# Editing a minibinder against holo-[acyl-carrier-protein] synthase

The target is holo-[acyl-carrier-protein] synthase from Eubacteriales.

Target sequence: MLYGIGTDILNIHQIESSVSDRQDPFVRKIYTPAEIELIESRPIPLYSYATRFAGKEAVFKALNLNGNAIRLNEIEILENENGQPQVTLHGKAEQFAKEKEITSVMISLSYDTDYAVAYAAAECAAF

Starting binder: DEELRRIREALMAAKTLEELLSVVDALEDYTERSPEYIFAVQLLDIVREYIEDGEFYYAKSHLKYIWGLVKDKSQ

The predicted pose of the binder on its target:
């Protein structure tokens, strides 16, 4: 059953200065170490930082998460075997998903020169 | 938005960690009015940690970005 959907649009140029230094604790508090490793392996990491930032907000909206209780790095966006973005929830976000019987969170990421966009859908068990 | 403009003026003028903390408080109060600012609230918690650690330039730089996010969502 569809639990919720979320979307976000991010101006890539606005986030650029905030993610330009991977040693900045700001980056490490938003992205997991695995995310940073994956993103920094890309030819232009900025686009991957931006799309995943938008992705975390889209997931947050799809799940209707409590903003102050959930850290952004609890929403991890890596890739599956086919190179498609894949969401994994950790910590309190994971506990919330289990409580609501969320069975999957699907995400799609895209970008152009100036904007990153993310779309997320959460499914739950039928009752 | 006149309140959001005043917050930006205070941010640009801030020269101490205490002044930056006052900006964080003001922006947090502004953003708690509506759920569309949920991400900004999360980012402000990170800035408070920078302020606690004495990281003036990181705190101010990220506050400028966060202000921009709030501005864009406020229309």
């Amino acid at each position: 059953m569809l639990y919720g959907i979320g979307t976000d649009i991010l101006n890539i140029h606005q986030i650029e200065s905030s993610v330009s230094d991977r040693q900045d604790p700001f980056v490490r508090k938003i992205y997991t170490p695995a995310e940073i490793e994956l993103i920094e392996s890309r030819p232009i990491p900025l686009y991957s930082y931006a799309t995943r930032f938008a992705g975390k907000e889209a997931v947050f909206k799809a799940l209707n998460l409590n903003g102050n209780a959930i850290r952004l790095n609890e929403i991890e966006i890596l890739e599956n075997e086919n190179g498609q973005p894949q969401v994994t929830l950790h910590g309190k976000a994971e506990q919330f998903a289990k409580e609501k019987e969320i069975t999957s969170v699907m995400i799609s990421l895209s970008y152009d020169t100036d904007y990153a966009v993310a779309y997320a859908a959460a499914e739950c068990a039928a009752f | 938005d006149e309140e959001l403009r005043r917050i930006r003026e205070a941010l640009m003028a801030a020269k101490t960690l205490e002044e930056l903390l006052s900006v964080v408080d003001a922006l947090e109060d502004y953003t708690e009015r509506s759920p569309e600012y949920i991400f900004a609230v999360q980012l402000l918690d990170i800035v408070r940690e920078y302020i606690e650690d004495g990281e003036f330039y990181y705190a101010k730089s990220h506050l400028k970005y966060i202000w921009g996010l709030v501005k864009d969502k406020s229309q």

All structures here are model-generated, and the effects on binding are predicted from them rather than measured.

## Round 1

In the starting binder, the current lead, Phe39 rests against target Phe53, Lys56, Glu57, Phe60 and Leu72, and Leu43 against target Phe26, Ile30 and Phe53. What do Phe39 to Val and Leu43 to Phe, both in helix 3, do?

Result: The pair is expected to hurt, and the model cannot place the binder reliably. Valine may leave a gap, or the new ring may crowd its neighbours.

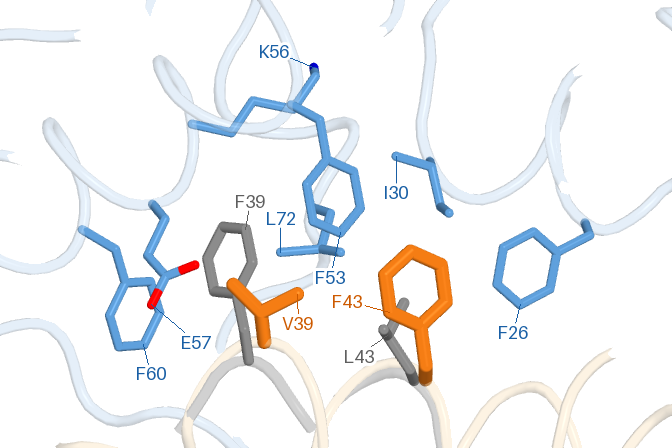
Phe39 to Val and Leu43 to Phe on the earlier pose near target Phe53, with old side chains gray, new ones orange and target residues blue. In every panel, a dashed line is a polar contact in that particular model; the description keeps to bonds found in a majority of the models.

## Round 2

Further along helix 3, Glu49 forms a salt bridge with target Lys29, while Tyr50 touches target Pro25 and hydrogen-bonds to Asp24 and the Phe26 backbone. What follows from Glu49 to Asp with Tyr50 to Lys?

Result: Predicted binding hardly changes, so the current lead stays. Asp49 has no stable partner and Lys50 meets only target Pro25. New contacts from binder Tyr58 and Tyr65 may compensate.

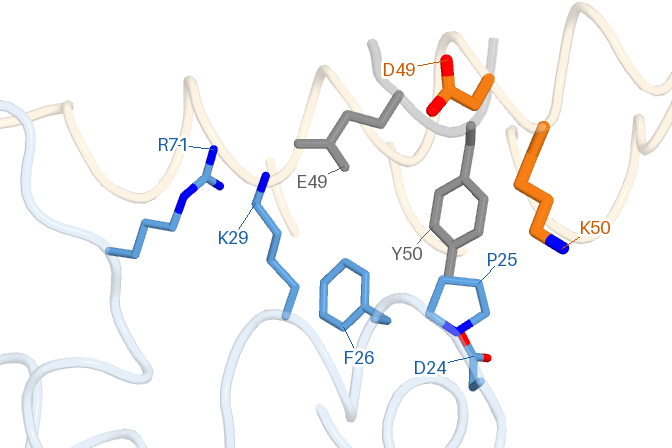
Glu49 to Asp and Tyr50 to Lys, with target Pro25, Phe26 and Lys29.

## Round 3

Tyr50 to Phe keeps the ring that lies against target Pro25 and Phe26 and removes the hydrogen-bonding hydroxyl. How does the binder fare?

Result: The edit is expected to be neutral and is not kept. Phe50 still covers both residues, suggesting that the hydrogen bonds add little.

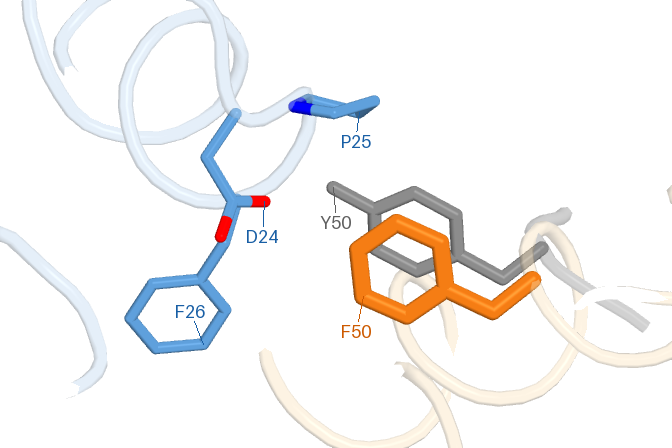
Tyr50 to Phe, with target Asp24, Pro25 and Phe26.

## Round 4

In helix 4, Tyr65 leans on target Gln14 and Ile15, and Gly68 grazes that same glutamine. What about Tyr65 to Lys with Gly68 to Asn?

Result: By the model, binding is about as likely, and the current lead stands. Both new residues make only glancing contact, while binder Leu69 reaches target Gln14. The tyrosine appears dispensable.

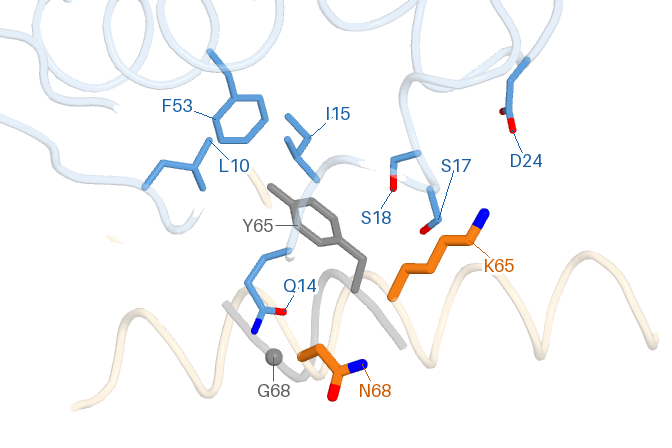
Tyr65 to Lys and Gly68 to Asn, with target Gln14 and Ile15.

## Round 5

Binder Ile46 sits against target Phe26 and Lys29. What happens when Ile46 to Thr accompanies Tyr65 to His, beside target Gln14 and Ile15?

Result: This variant is predicted to bind more weakly, with no dependable placement. A smaller, polar threonine may suit target Phe26 poorly, though the histidine could also contribute.

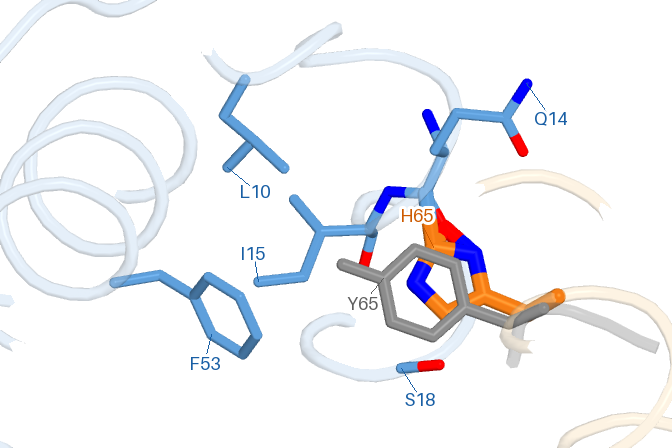
Tyr65 to His, with target Gln14, Ile15 and Phe53.

## Round 6

Binder Leu43 meets target Phe26, Ile30 and Phe53, while His62 in helix 4 touches target Ser18 and Phe26 and hydrogen-bonds to Asp24. How do Leu43 to Lys and His62 to Asn fare?

Result: Together they are predicted to impair binding, and the complex is uncertain. Burying a charge among hydrophobic residues is a plausible cost, but neither edit is isolated.

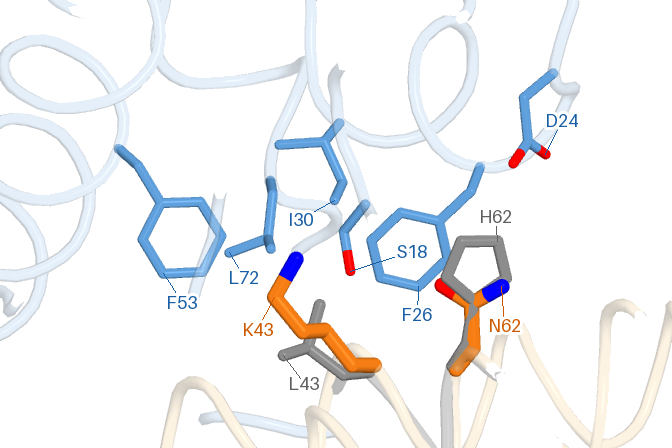
Leu43 to Lys and His62 to Asn on the earlier pose, with target Asp24, Phe26 and Phe53.

## Round 7

Binder Leu43 and Ile46 both contact target Phe26. What comes of Leu43 to Met with Ile46 to Gly?

Result: Binding is less likely by the model, which finds no convincing arrangement. Glycine removes a hydrophobic side chain and may loosen the helix; methionine's share is unknown.

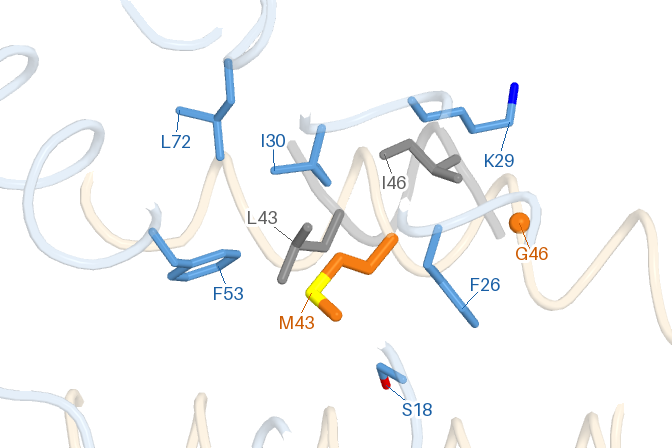
Leu43 to Met and Ile46 to Gly, with target Phe26, Lys29 and Ile30.

## Round 8

His62 to Ser shortens the binder side chain facing target Ser18, Asp24 and Phe26. Does the prediction move?

Result: Expected binding is much the same, and histidine stays. Ser62 touches only target Phe26, and binder Tyr58 gains target Pro25, so the histidine's hydrogen bond seems optional.

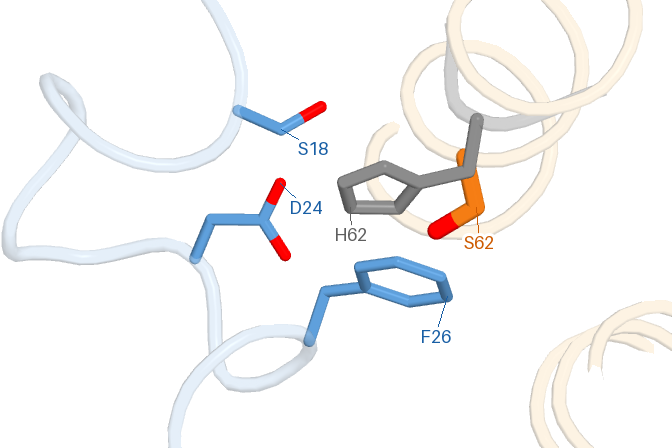
His62 to Ser, with target Ser18, Asp24 and Phe26.

## Round 9

Binder Tyr58, like His62, contacts target Asp24. What if Tyr58 to Leu joins His62 to Ser?

Result: No clear change in binding is predicted, and neither edit is kept. Both positions largely lose contact, perhaps offset by new interactions, including a salt bridge from binder Glu49 to target Arg28.

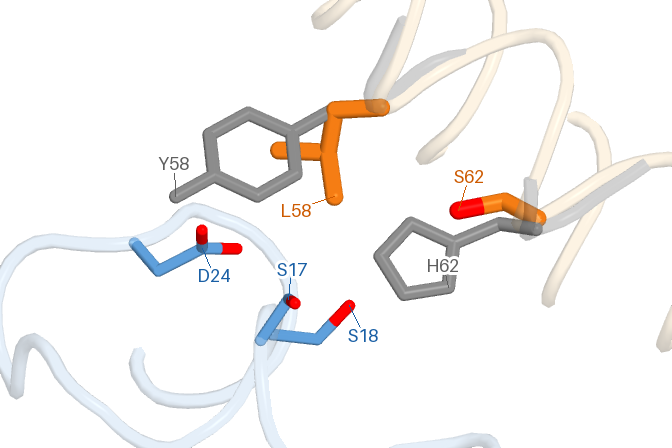
Tyr58 to Leu and His62 to Ser near target Ser18 and Asp24, with the old binder overlaid on the new pose.

## Round 10

Binder Glu49 pairs with target Lys29. What does reversing its charge, Glu49 to Lys, do?

Result: The reversal is expected to hurt, leaving the binder's position unresolved. Repulsion between two lysines probably replaces the attraction.

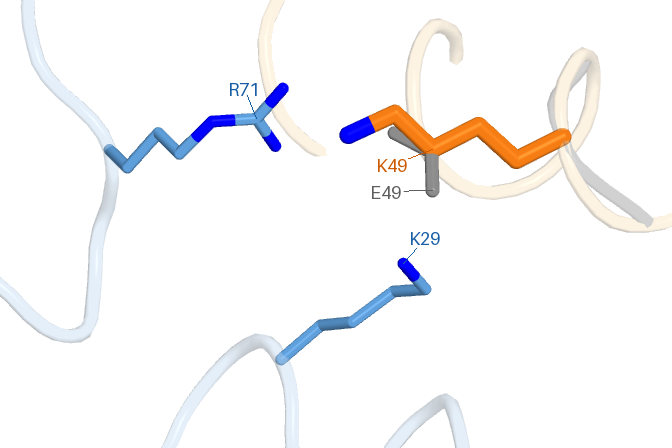
Glu49 to Lys on the earlier pose, with target Lys29 and Arg71.

## Round 11

In helix 3, Ile38 touches target Phe60, and Tyr50 contacts target Asp24, Pro25 and Phe26. How does Ile38 to Glu with Tyr50 to Phe compare?

Result: The variant is predicted to bind more tightly and becomes the current lead. Glu38 retains target Phe60 and hydrogen-bonds to the Gly67 backbone, while Phe50 also reaches target Lys29. Since Phe50 alone is neutral, the gain probably comes from Glu38 or the combination.

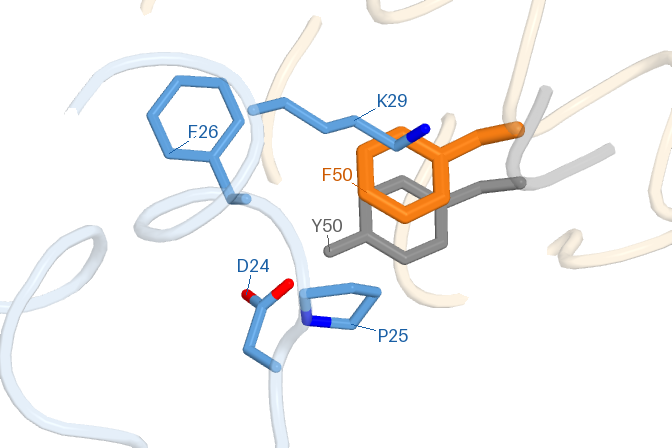
Tyr50 to Phe, with target Pro25, Phe26 and Lys29.

## Round 12

Binder Glu49 now bridges target Lys29 and Arg71, and Leu69 in helix 4 rests on target Phe53. What do Glu49 to Arg and Leu69 to Pro bring?

Result: They are predicted to impair binding severely, and no trustworthy complex emerges. Arginine faces positive charges and proline disrupts helices, so either could be responsible.

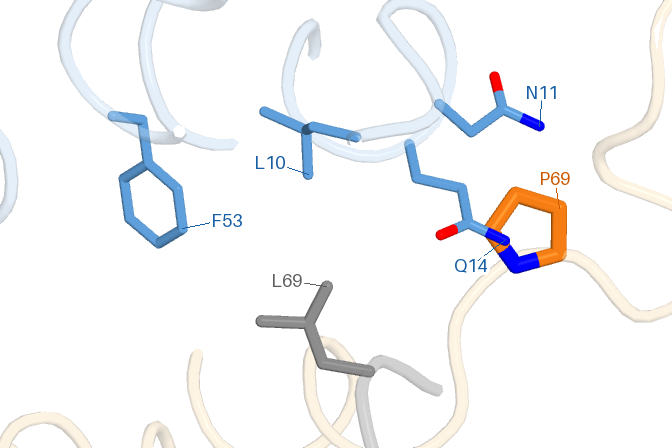
Leu69 to Pro on the earlier pose, with target Gln14 and Phe53.

## Round 13

Binder Phe39 still lies among target Phe53, Lys56, Glu57, Phe60 and Leu72. What is the effect of Phe39 to Leu?

Result: Weaker binding is predicted, with uncertain contacts. Leucine is hydrophobic too, but probably fills this space less well than a broad ring.

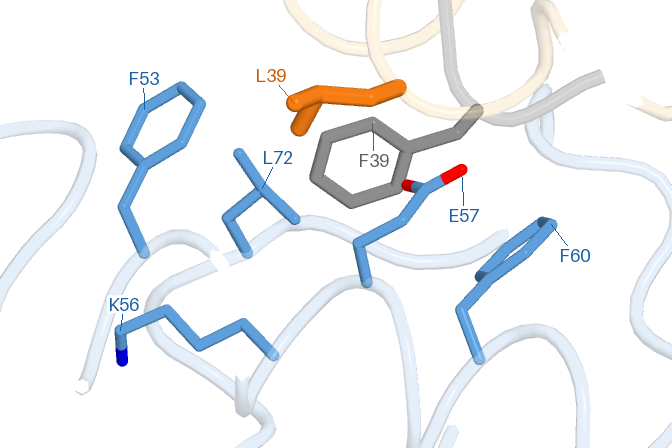
Phe39 to Leu, with target Phe53, Phe60 and Leu72.

## Round 14

The same ring's neighbours include charged target Lys56 and Glu57. How does Phe39 to Asp fare?

Result: The edit is expected to hurt, and the binder has no reliable placement. Aspartate likely sacrifices hydrophobic contact and may repel target Glu57.

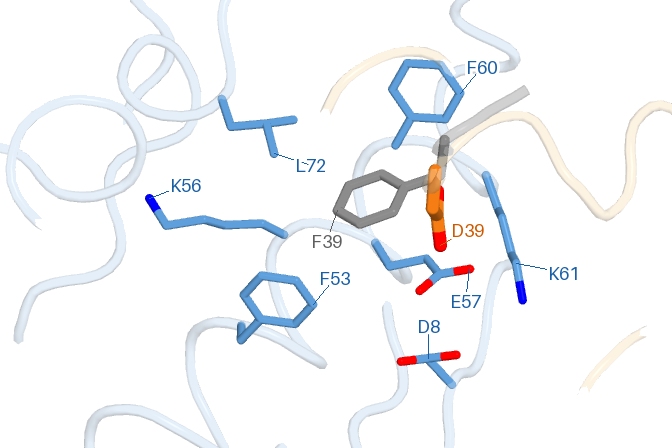
Phe39 to Asp on the earlier pose, with target Lys56, Glu57 and Phe60.

## Round 15

In the current lead, Tyr65 touches target Gln14, Ile15 and Phe53. What happens with Tyr65 to Ala?

Result: This edit is predicted to improve binding greatly and joins the current lead. Ala65 only brushes the target, but binder Leu69 gains target Gln14 and Ile15, and binder His62 hydrogen-bonds to target Ser18. A very small residue may let helix 4 settle better than tyrosine, lysine or histidine allows.

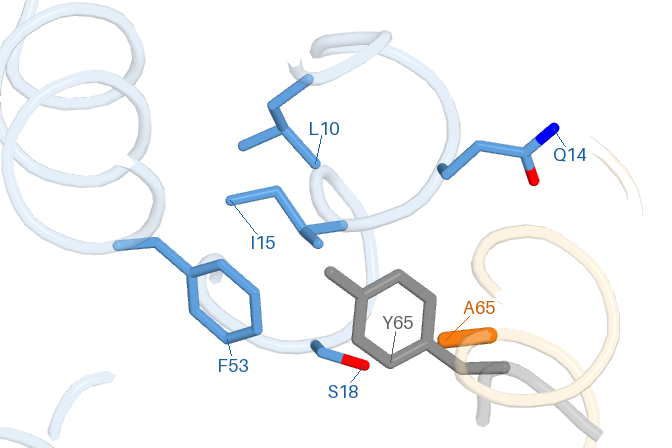
Tyr65 to Ala, with target Gln14, Ile15 and Ser18.

## Round 16

Binder Glu49 retains its salt bridges to target Lys29 and Arg71. What about an uncharged replacement, Glu49 to Val?

Result: By the model, binding is far less likely. Val49 merely grazes target Lys29, and binder Phe39 loses target Phe53, Phe60 and Leu72. The negative charge, which aspartate preserves in round 2, may help position helix 3.

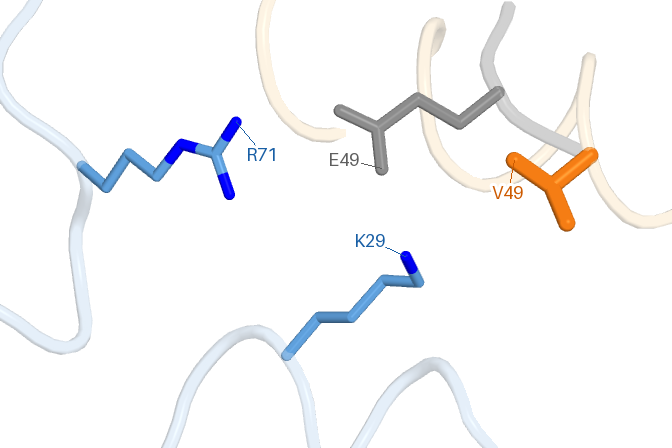
Glu49 to Val, with target Lys29 and Arg71.

## Round 17

Gln42 in helix 3 touches target Phe60 and Leu72 and hydrogen-bonds to the Gly67 backbone, while Ser61 in helix 4 has no lasting target contact. What do Gln42 to Ala and Ser61 to Lys do?

Result: The pair is expected to help and is carried forward. Ala42 keeps target Phe60 and Leu72, and binder Val41 reaches target Gly67 and Asn68. Lys61 forms a salt bridge with target Asp24 and hydrogen-bonds to the Ser17 backbone. Closer fit, the new charge pair or both could explain the gain.

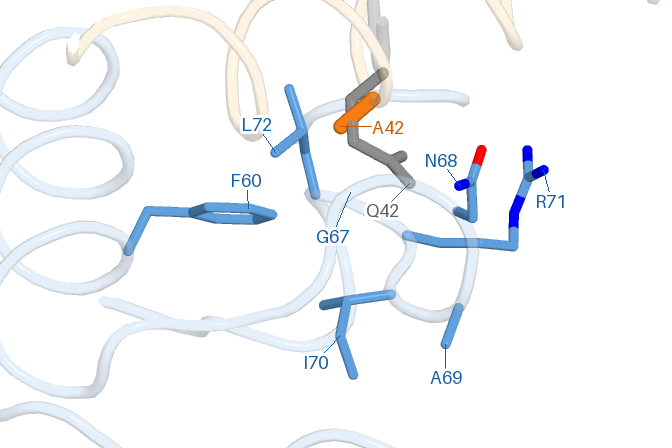
Gln42 to Ala, with target Phe60, Gly67 and Leu72.

## What this target wants

The best design combines Ile38 to Glu, Gln42 to Ala, Tyr50 to Phe, Ser61 to Lys and Tyr65 to Ala, and is predicted to bind far more tightly than the start.

Final binder: DEELRRIREALMAAKTLEELLSVVDALEDYTERSPEYEFAVALLDIVREFIEDGEFYYAKKHLKAIWGLVKDKSQ

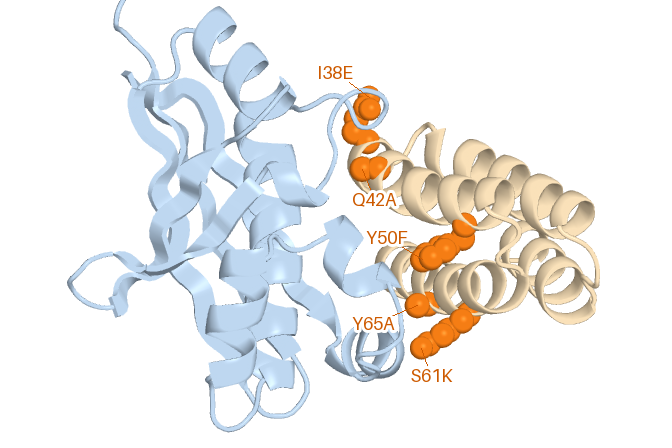
The final complex, with the target pale blue, the binder pale orange and side chains that differ from the start as orange spheres.

The predictions favor a hydrophobic face on binder helix 3: Phe39 against target Phe53, Phe60 and Leu72, Leu43 alongside it, and Ile46 and Phe50 over target Phe26. Around that face they favor complementary charges, especially binder Glu49 between target Lys29 and Arg71. Binder Glu38, Ala42 and Lys61 are favored too, though only tested within pairs. On helix 4, the model prefers a small residue at 65, with Leu69 covering target Gln14 and Ile15.

The predictions argue against shrinking binder Phe39 and against removing or reversing the charge at 49. Less directly, from paired edits, they discourage a charge at 43, a small or polar residue at 46, and proline at 69.